Scientist: The target is a ribosomal protein L7Ae/L30e/S12e/Gadd45 domain-containing protein from a Tissierellia bacterium.

Target sequence: MNSGEVWKTKVLSLLGFAAKSGNLVTGSFAVDRALKEGSIDLLLFSEETSKKTIASFLHQRDLPSAVLTDSATMSKLTGVSNRHVFAVKRGKLAEAMIKEISRR

Starting nanobody, numbered sequentially: QVQLVESGGGLVQPRGSLRLSCAASGFTIHVFPTSWYRQAPGKEREMVSTISPLGGKTNYSDSVKGRFTISRDNAKNTVYLHMNSLKPEDTAVYYCNAKYRRGTPWGQGTQVTVSS

Backbone model:
Amino acid sequence: MNSGEVWKTKVLSLLGFAAKSGNLVTGSFAVDRALKEGSIDLLLFSEETSKKTIASFLHQRDLPSAVLTDSATMSKLTGVSNRHVFAVKRGKLAEAMIKEISRR
Amino acid sequence: QVQLVESGGGLVQPRGSLRLSCAASGFTIHVFPTSWYRQAPGKEREMVSTISPLGGKTNYSDSVKGRFTISRDNAKNTVYLHMNSLKPEDTAVYYCNAKYRRGTPWGQGTQVTVSS
């Protein structure tokens, strides 16, 4: 595993924990609704997510964001199927994930 | 540790051009919304331009729209402000700042002076 992938492994573990603890919103419709409430601190996208879709969500709320990995992997880790857009609720998990995603 | 360093300012004639640089260290800048601000003597710091993560969108204040372009080079971990058609009223210290968690500290900025 090259150094560019180490942060993804840790963030993917945290993604699974966020799902289990009720700190993750999955799917475009649910994320759109959650962003209107204003309690989201991080947006995450699958590699298959189009640039147009990413721009649409960031136009609504300009938040820290990353593309993690393929949709199948992200969906499996979070206990859903065929999801491309994920949002992490405000809190310590979002802070930890942002730190890992931005690590240099 | 986490730092943004502005550079590229200088003295320029009216209608001239400059490129400002905002180099990030200690974190990956393109994960975060990043903005350029400016502050003229005796005035409040004002937003000039913003670039979203992942190349999502760019925004500009009305006073610079059409003249300034914000961009990012992810490989260099650097955000740019390309300033064209400069006017004396653009004279200010320019700062960049990223929405890193609860914000990054402000740097010293870079002075842009447009002669009258």
């Amino acid at each position: 595993m090259n150094s560019g992938e180490v942060w993804k492994t840790k963030v993917l573990s945290l993604l699974g924990f966020a799902a289990k603890s009720g700190n993750l919103v999955t799917g475009s419709f649910a994320v759109d609704r959650a962003l209107k409430e204003g309690s989201i601190d991080l947006l995450l996208f699958s590699e298959e997510t189009s640039k147009k879709t990413i721009a649409s969500f960031l136009h609504q709320r300009d938040l820290p964001s990353a593309v993690l990995t393929d949709s199948a992997t992200m969906s499996k880790l979070t206990g859903v199927s065929n999801r491309h857009v994920f949002a992490v609720k405000r809190g310590k998990l979002a802070e930890a994930m942002i730190k890992e995603i931005s690590r240099r | 540790q986490v730092q943004l360093v502005e550079s590229g300012g200088g003295l320029v004639q009216p209608r001239g051009s400059l490129r400002l640089s905002c180099a990030a260290s200690g974190f990956t800048i393109h994960v975060f919304p990043t903005s350029w601000y400016r502050q003229a003597p005796g005035k409040e710091r004002e937003m000039v331009s913003t670039i979203s993560p992942l190349g999502g969108k760019t925004n500009y204040s009305d006073s610079v729209k059409g003249r300034f372009t914000i961009s990012r080079d992810n490989a260099k971990n650097t955000v740019y402000l390309h300033m064209n058609s400069l006017k004396p009223e653009d004279t200010a210290v320019y700062y960049c700042n990223a929405k890193y968690r609860r914000g990054t500290p402000w740097g010293q900025g870079t002075q842009v002076t447009v002669s009258s």

Colleague: All structures and outcomes here are computed, and none is confirmed by experiment.

Scientist: What happens in the first round, with the nanobody's proline 33 to asparagine and lysine 57 to phenylalanine?

Colleague: Predicted affinity is far lower. In the starting design, our template, Pro33 in CDR1 rests on the target's Asp62, Leu63 and Pro64, and Lys57 in CDR2 on its His59. The variant has no reliable placement, and either mutation could be responsible.

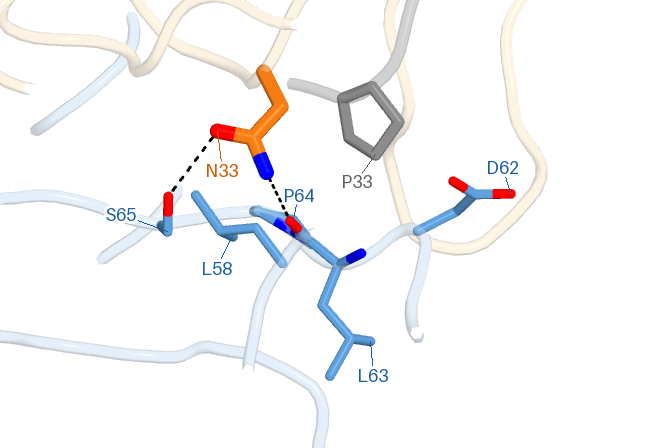
Proline 33 to asparagine near target residues 62 to 64, with the old side chain gray, the new orange and the target blue. Throughout, dashed lines are the polar contacts of just the one model drawn; a bond that most other predictions lack is treated as absent in the text.

Scientist: What about phenylalanine 27 to serine with glycine 56 to tryptophan?

Colleague: That is a far poorer predicted binder. Phe27 only grazes the target's Ser102 and Arg104, and Gly56 has no lasting contact, so contacts don't explain why the modelled complex becomes uncertain.

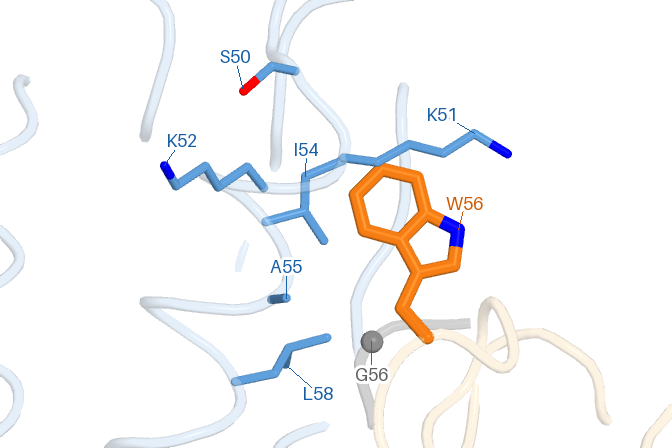
Glycine 56 to tryptophan, overlaid on the template's pose near target Lys51, Ile54 and Ala55.

Scientist: And phenylalanine 27 to glutamate with threonine 28 to arginine?

Colleague: The pair is predicted to be severely damaging, leaving no dependable pose. Thr28 in CDR1 hydrogen-bonds to the backbone of the target's Ser102. An arginine there might be repelled by the target's nearby Arg104.

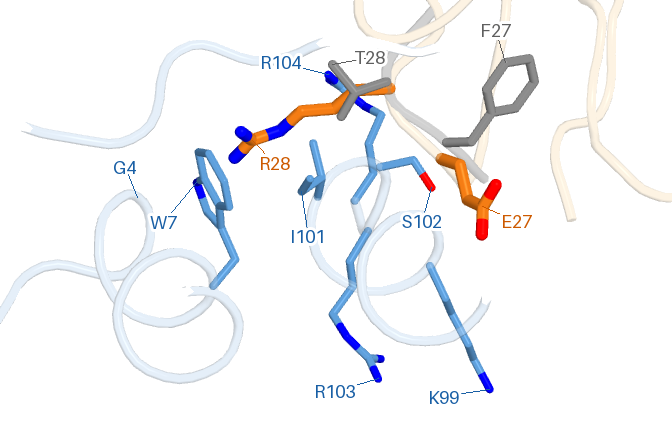
Phenylalanine 27 to glutamate and threonine 28 to arginine, overlaid on the template's pose near target Ser102 and Arg104.

Scientist: Threonine 28 to proline, together with proline 53 to glutamine?

Colleague: Predicted affinity is much lower, with the docking unresolved. Proline lacks an amide hydrogen, which could disrupt residue 28's backbone bond to target Ser102. But Pro53, which sits in CDR2 against the target's Leu58 and Ser65, is gone too.

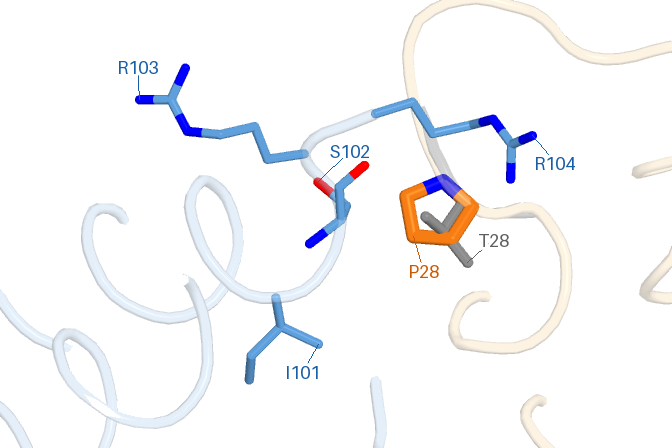
Threonine 28 to proline, overlaid on the template's pose near target Ser102.

Scientist: How does proline 53 to threonine fare alone?

Colleague: It is a much poorer predicted binder, with no trustworthy pose. Besides fitting against target Leu58 and Ser65, the proline ring restricts the backbone, so it may hold CDR2 in shape.

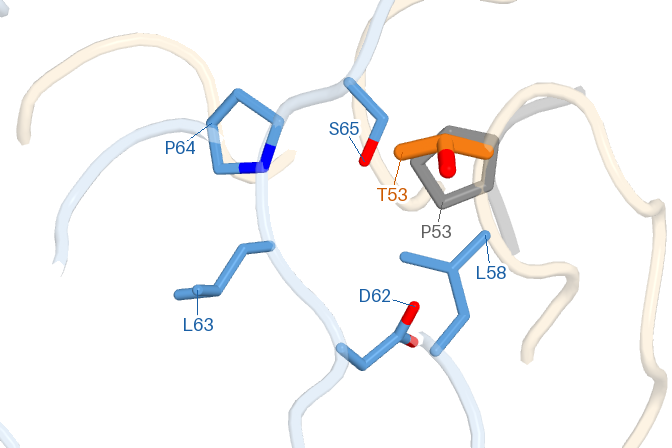
Proline 53 to threonine, overlaid on the template's pose near target Leu58 and Ser65.

Scientist: Next, valine 31 to isoleucine and proline 33 to arginine?

Colleague: These are predicted to be highly damaging. Val31 pairs its backbone with the target's strand at Ser65 and touches its Ile101. No convincing complex emerges, perhaps because arginine fits poorly where compact Pro33 meets the target's loop.

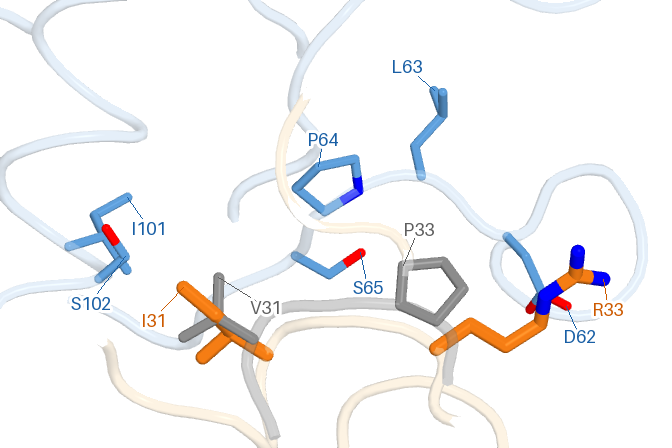
Valine 31 to isoleucine and proline 33 to arginine near target Pro64, Ser65 and Ile101.

Scientist: Proline 33 to threonine with serine 52 to glutamine?

Colleague: Again, predicted affinity is far lower and the pose uncertain. Both original residues meet the target's Asp62, Pro33 by packing and Ser52 through a hydrogen bond, so that loop may be sensitive to either replacement.

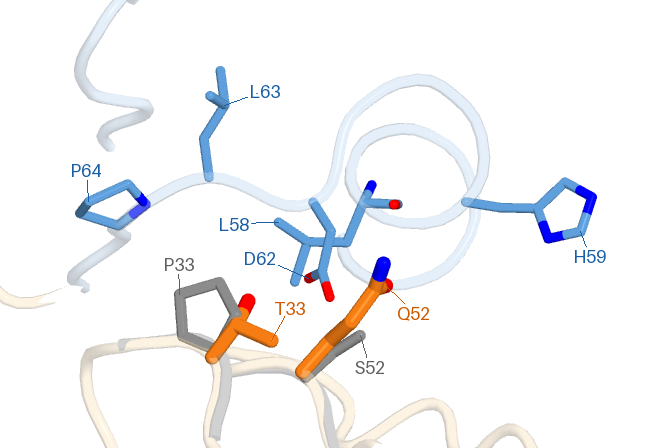
Proline 33 to threonine and serine 52 to glutamine, overlaid on the template's pose near target Asp62.

Scientist: What of phenylalanine 27 to tyrosine and serine 52 to threonine?

Colleague: They give a far poorer predicted binder, which cannot be placed reliably. Threonine keeps the hydroxyl that Ser52 offers target Asp62, and Phe27 is peripheral, so the contacts give no clear explanation.

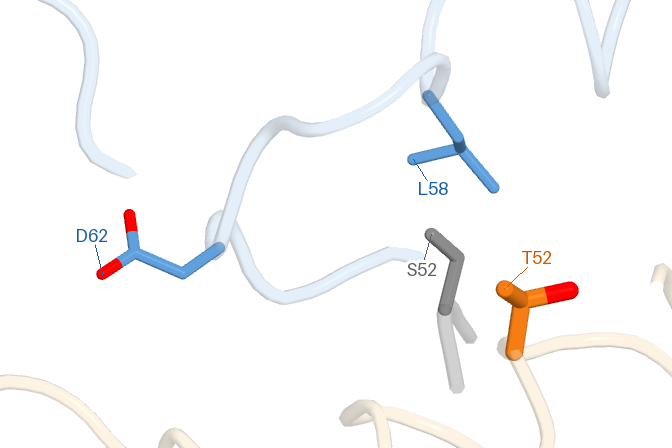
Serine 52 to threonine near target Leu58 and Asp62.

Scientist: And the nanobody's arginine 101 to glycine, in CDR3?

Colleague: It is predicted to be very damaging, and the pose becomes doubtful. Arg101 merely brushes the target's Lys99, too little contact to account for that.

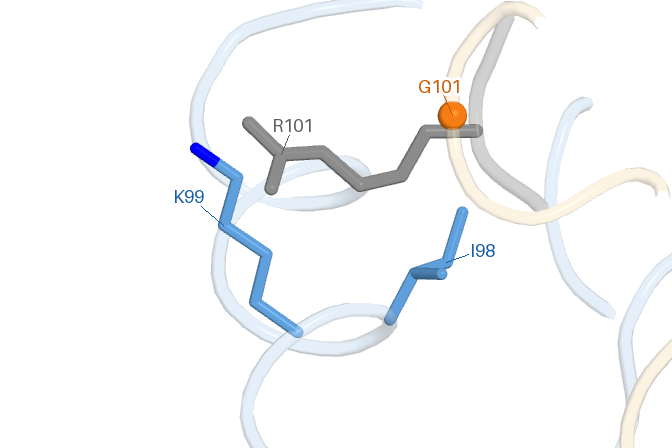
Arginine 101 to glycine near target Ile98 and Lys99.

Scientist: How about histidine 30 to glutamate with lysine 57 to isoleucine?

Colleague: Predicted affinity is higher, and this becomes the template. His30 has no stable partner, whereas Glu30 forms a salt bridge with the target's Arg104, which now touches the nanobody's Thr28 instead of its Asn77. Ile57 extends the lysine's contact with target His59 to Ala55 and Leu58, a nonpolar helix face that suits it. Either mutation could supply the gain.

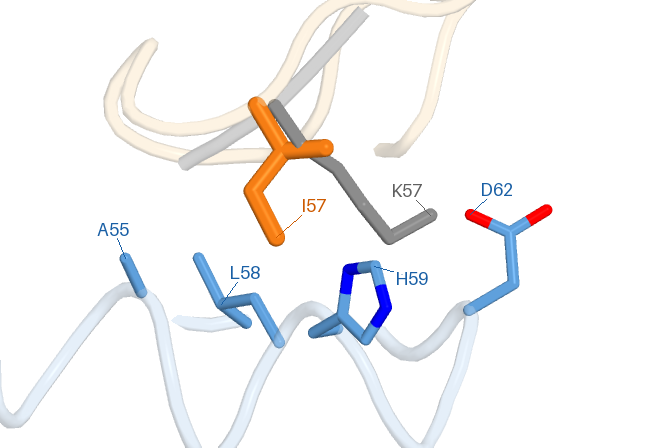
Lysine 57 to isoleucine near target Ala55, Leu58 and His59.

Scientist: From there, phenylalanine 27 to asparagine and valine 31 to methionine?

Colleague: That is a poorer predicted binder. Asn27 hydrogen-bonds to target Ser102, and Met31 keeps valine's backbone pairing while also reaching target Ile98 and Ser102. However, Thr28 loses a hydrogen bond to Ser102, and the nanobody's Leu54 leaves target Phe45, which may outweigh the additions.

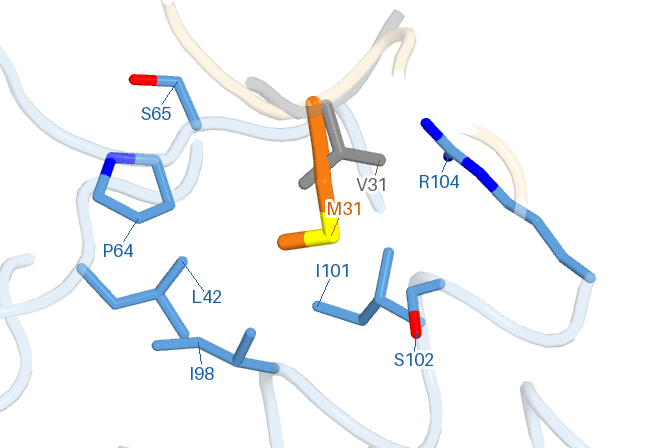
Valine 31 to methionine near target Ser65, Ile98, Ile101 and Ser102.

Scientist: Proline 53 to serine with leucine 54 to asparagine?

Colleague: Predicted affinity is much lower. Ser53 finds hydrogen bonds to the target's Leu63 backbone and Ser65. But Leu54 covers the target's Phe45, Ile54, Ser65 and Ala66, whereas Asn54 reaches only Leu58, and the nanobody's Lys99 loses its salt bridge to target Asp62. Polar bonds seem a poor substitute for this hydrophobic fit.

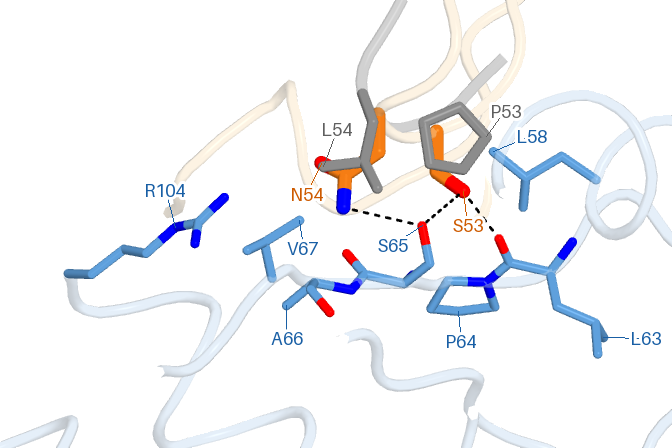
Proline 53 to serine and leucine 54 to asparagine near target Leu58, Ser65 and Ala66.

Scientist: What does arginine 101 to glycine do on the current template?

Colleague: Here it is predicted to be advantageous, and it is carried forward. Arg101 just skims target Glu95, and glycine has no persistent contact, so contacts don't explain the gain. The mutation's effect apparently depends on the background, now containing Glu30 and Ile57.

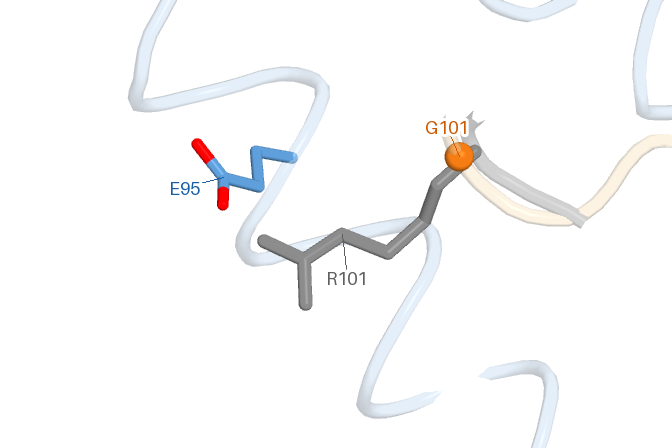
Arginine 101 to glycine near target Glu95.

Scientist: Valine 31 to glycine with proline 53 to leucine?

Colleague: The result is a far poorer predicted binder, without a credible pose. Both original residues meet the target's Ser65, and replacing them may loosen both loops. Glycine also gives up valine's contact with target Ile101.

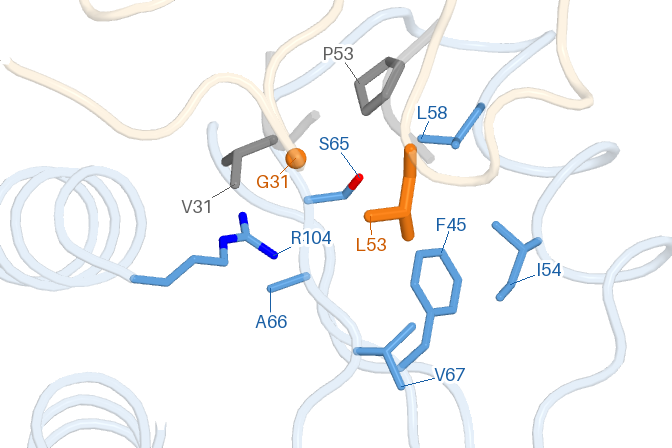
Valine 31 to glycine and proline 53 to leucine near target Leu58 and Ser65.

Scientist: And threonine 28 to alanine with glycine 55 to leucine?

Colleague: Predicted affinity is higher, so both join the template. Ala28 loses threonine's side-chain bond to target Ser102 but keeps the backbone one. Where glycine had no regular contact, Leu55 lies along the target's helix at Lys51, Ile54, Ala55 and Leu58. That nonpolar cover plausibly helps, though neither mutation is isolated. The nanobody's Lys99 also swaps its salt bridge with target Asp62 for a bond to that residue's backbone.

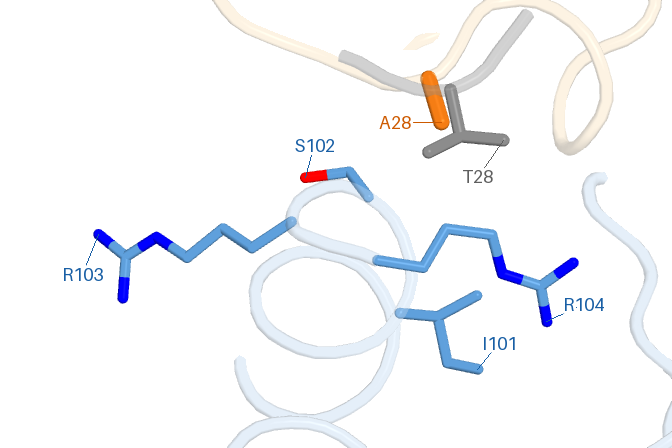
Threonine 28 to alanine near target Ser102 and Arg104.

Scientist: Valine 31 to tyrosine with tyrosine 100 to phenylalanine?

Colleague: They are predicted to be tolerated, with essentially no change, and the template stays. Tyr31 keeps the backbone pairing and reaches target Trp7 and Ala66, while Phe100 in CDR3 adds target Ile98 to its Ser102 contact. Target Arg104 loses the Glu30 salt bridge but bonds to framework Asn77, so gains and losses may cancel.

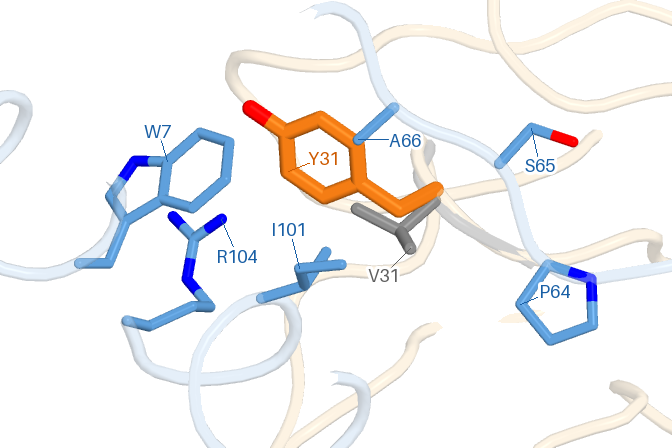
Valine 31 to tyrosine near target Trp7, Ala66 and Ile101.

Scientist: What about proline 53 to glutamine by itself?

Colleague: Predicted affinity is far lower. Gln53 trades contact with target Ser65 for Leu58 and hydrogen bonds to the Arg61 and Leu63 backbones. Meanwhile Pro33 comes off target Leu63 and Pro64, and Leu54 off target Val67. This suggests that Pro53 helps position other contact residues.

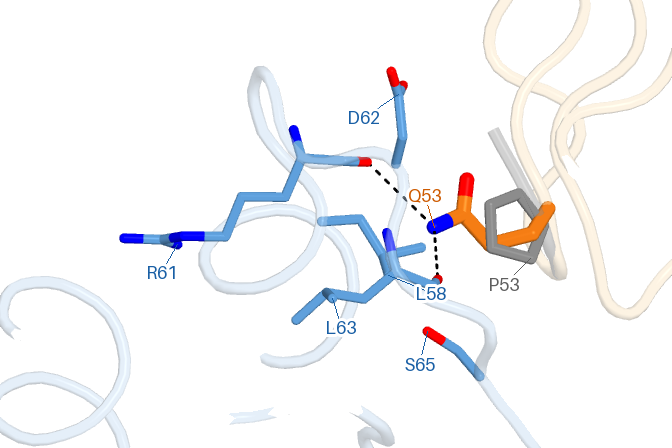
Proline 53 to glutamine near target Leu58, Arg61 and Leu63.

Scientist: Serine 52 to glutamate with lysine 99 to leucine?

Colleague: That pair is predicted to be strongly damaging. Glu52 touches target Leu58, as serine does in this template, while Leu99 cannot keep lysine's hydrogen bond to target Asp62. The nanobody's Leu55 and Ile57 both lose Leu58. Adding negative charge and removing positive charge near an aspartate is probably unfavorable.

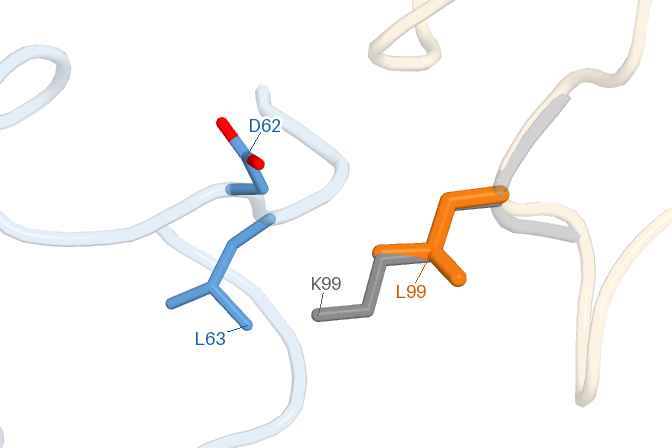
Lysine 99 to leucine near target Asp62 and Leu63.

Scientist: And phenylalanine 27 to asparagine alone?

Colleague: It is a poorer predicted binder. Asn27 again hydrogen-bonds to target Ser102, which phenylalanine hardly reaches, but the salt bridge from Glu30 to target Arg104 disappears. Phe27 may support CDR1's shape more than it binds.

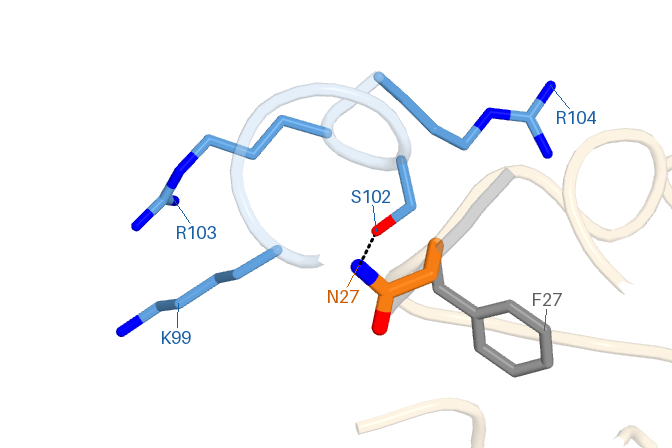
Phenylalanine 27 to asparagine near target Ser102 and Arg104.

Scientist: Which design is best overall?

Colleague: The template carrying Ala28, Glu30, Leu55, Ile57 and Gly101. Its predicted affinity is far higher than the starting design's, and its interface is modelled with confidence.

Final sequence: QVQLVESGGGLVQPRGSLRLSCAASGFAIEVFPTSWYRQAPGKEREMVSTISPLLGITNYSDSVKGRFTISRDNAKNTVYLHMNSLKPEDTAVYYCNAKYGRGTPWGQGTQVTVSS

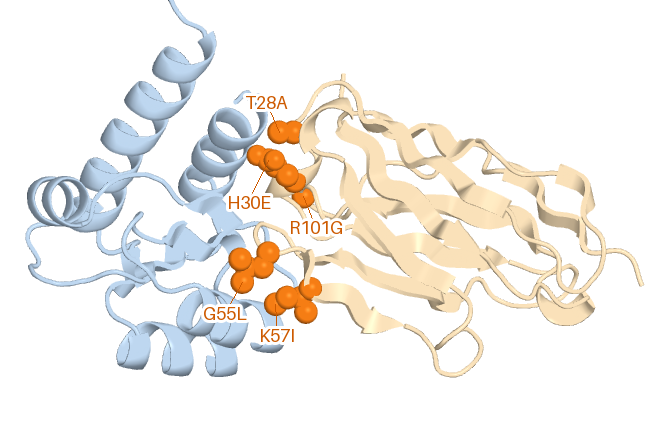
The final complex, with the target pale blue, the nanobody pale orange and the changed side chains as orange spheres.

Scientist: So what does this target want from a binder?

Colleague: The predictions favor hydrophobic side chains in CDR2: Leu54 on the target's Phe45, Ala66 and Val67, and Leu55 and Ile57 along its helix around Leu58, with Pro53 apparently setting the loop's shape and a small serine at 52.

In CDR1, they favor backbone bonds from residues 28 and 31 to target Ser102 and Ser65, a small side chain at 28, valine or possibly tyrosine at 31, and Phe32 and Pro33 against target Pro64. Glu30 complements target Arg104, while Lys99 in CDR3 bonds to target Asp62.

They disfavor replacing Pro53 or Phe27 and, less certainly because those mutations come only in pairs, replacing Pro33, Ser52 or Lys99, or making position 54 polar. An extra hydrogen bond is not predicted to pay when it disturbs the surrounding fit.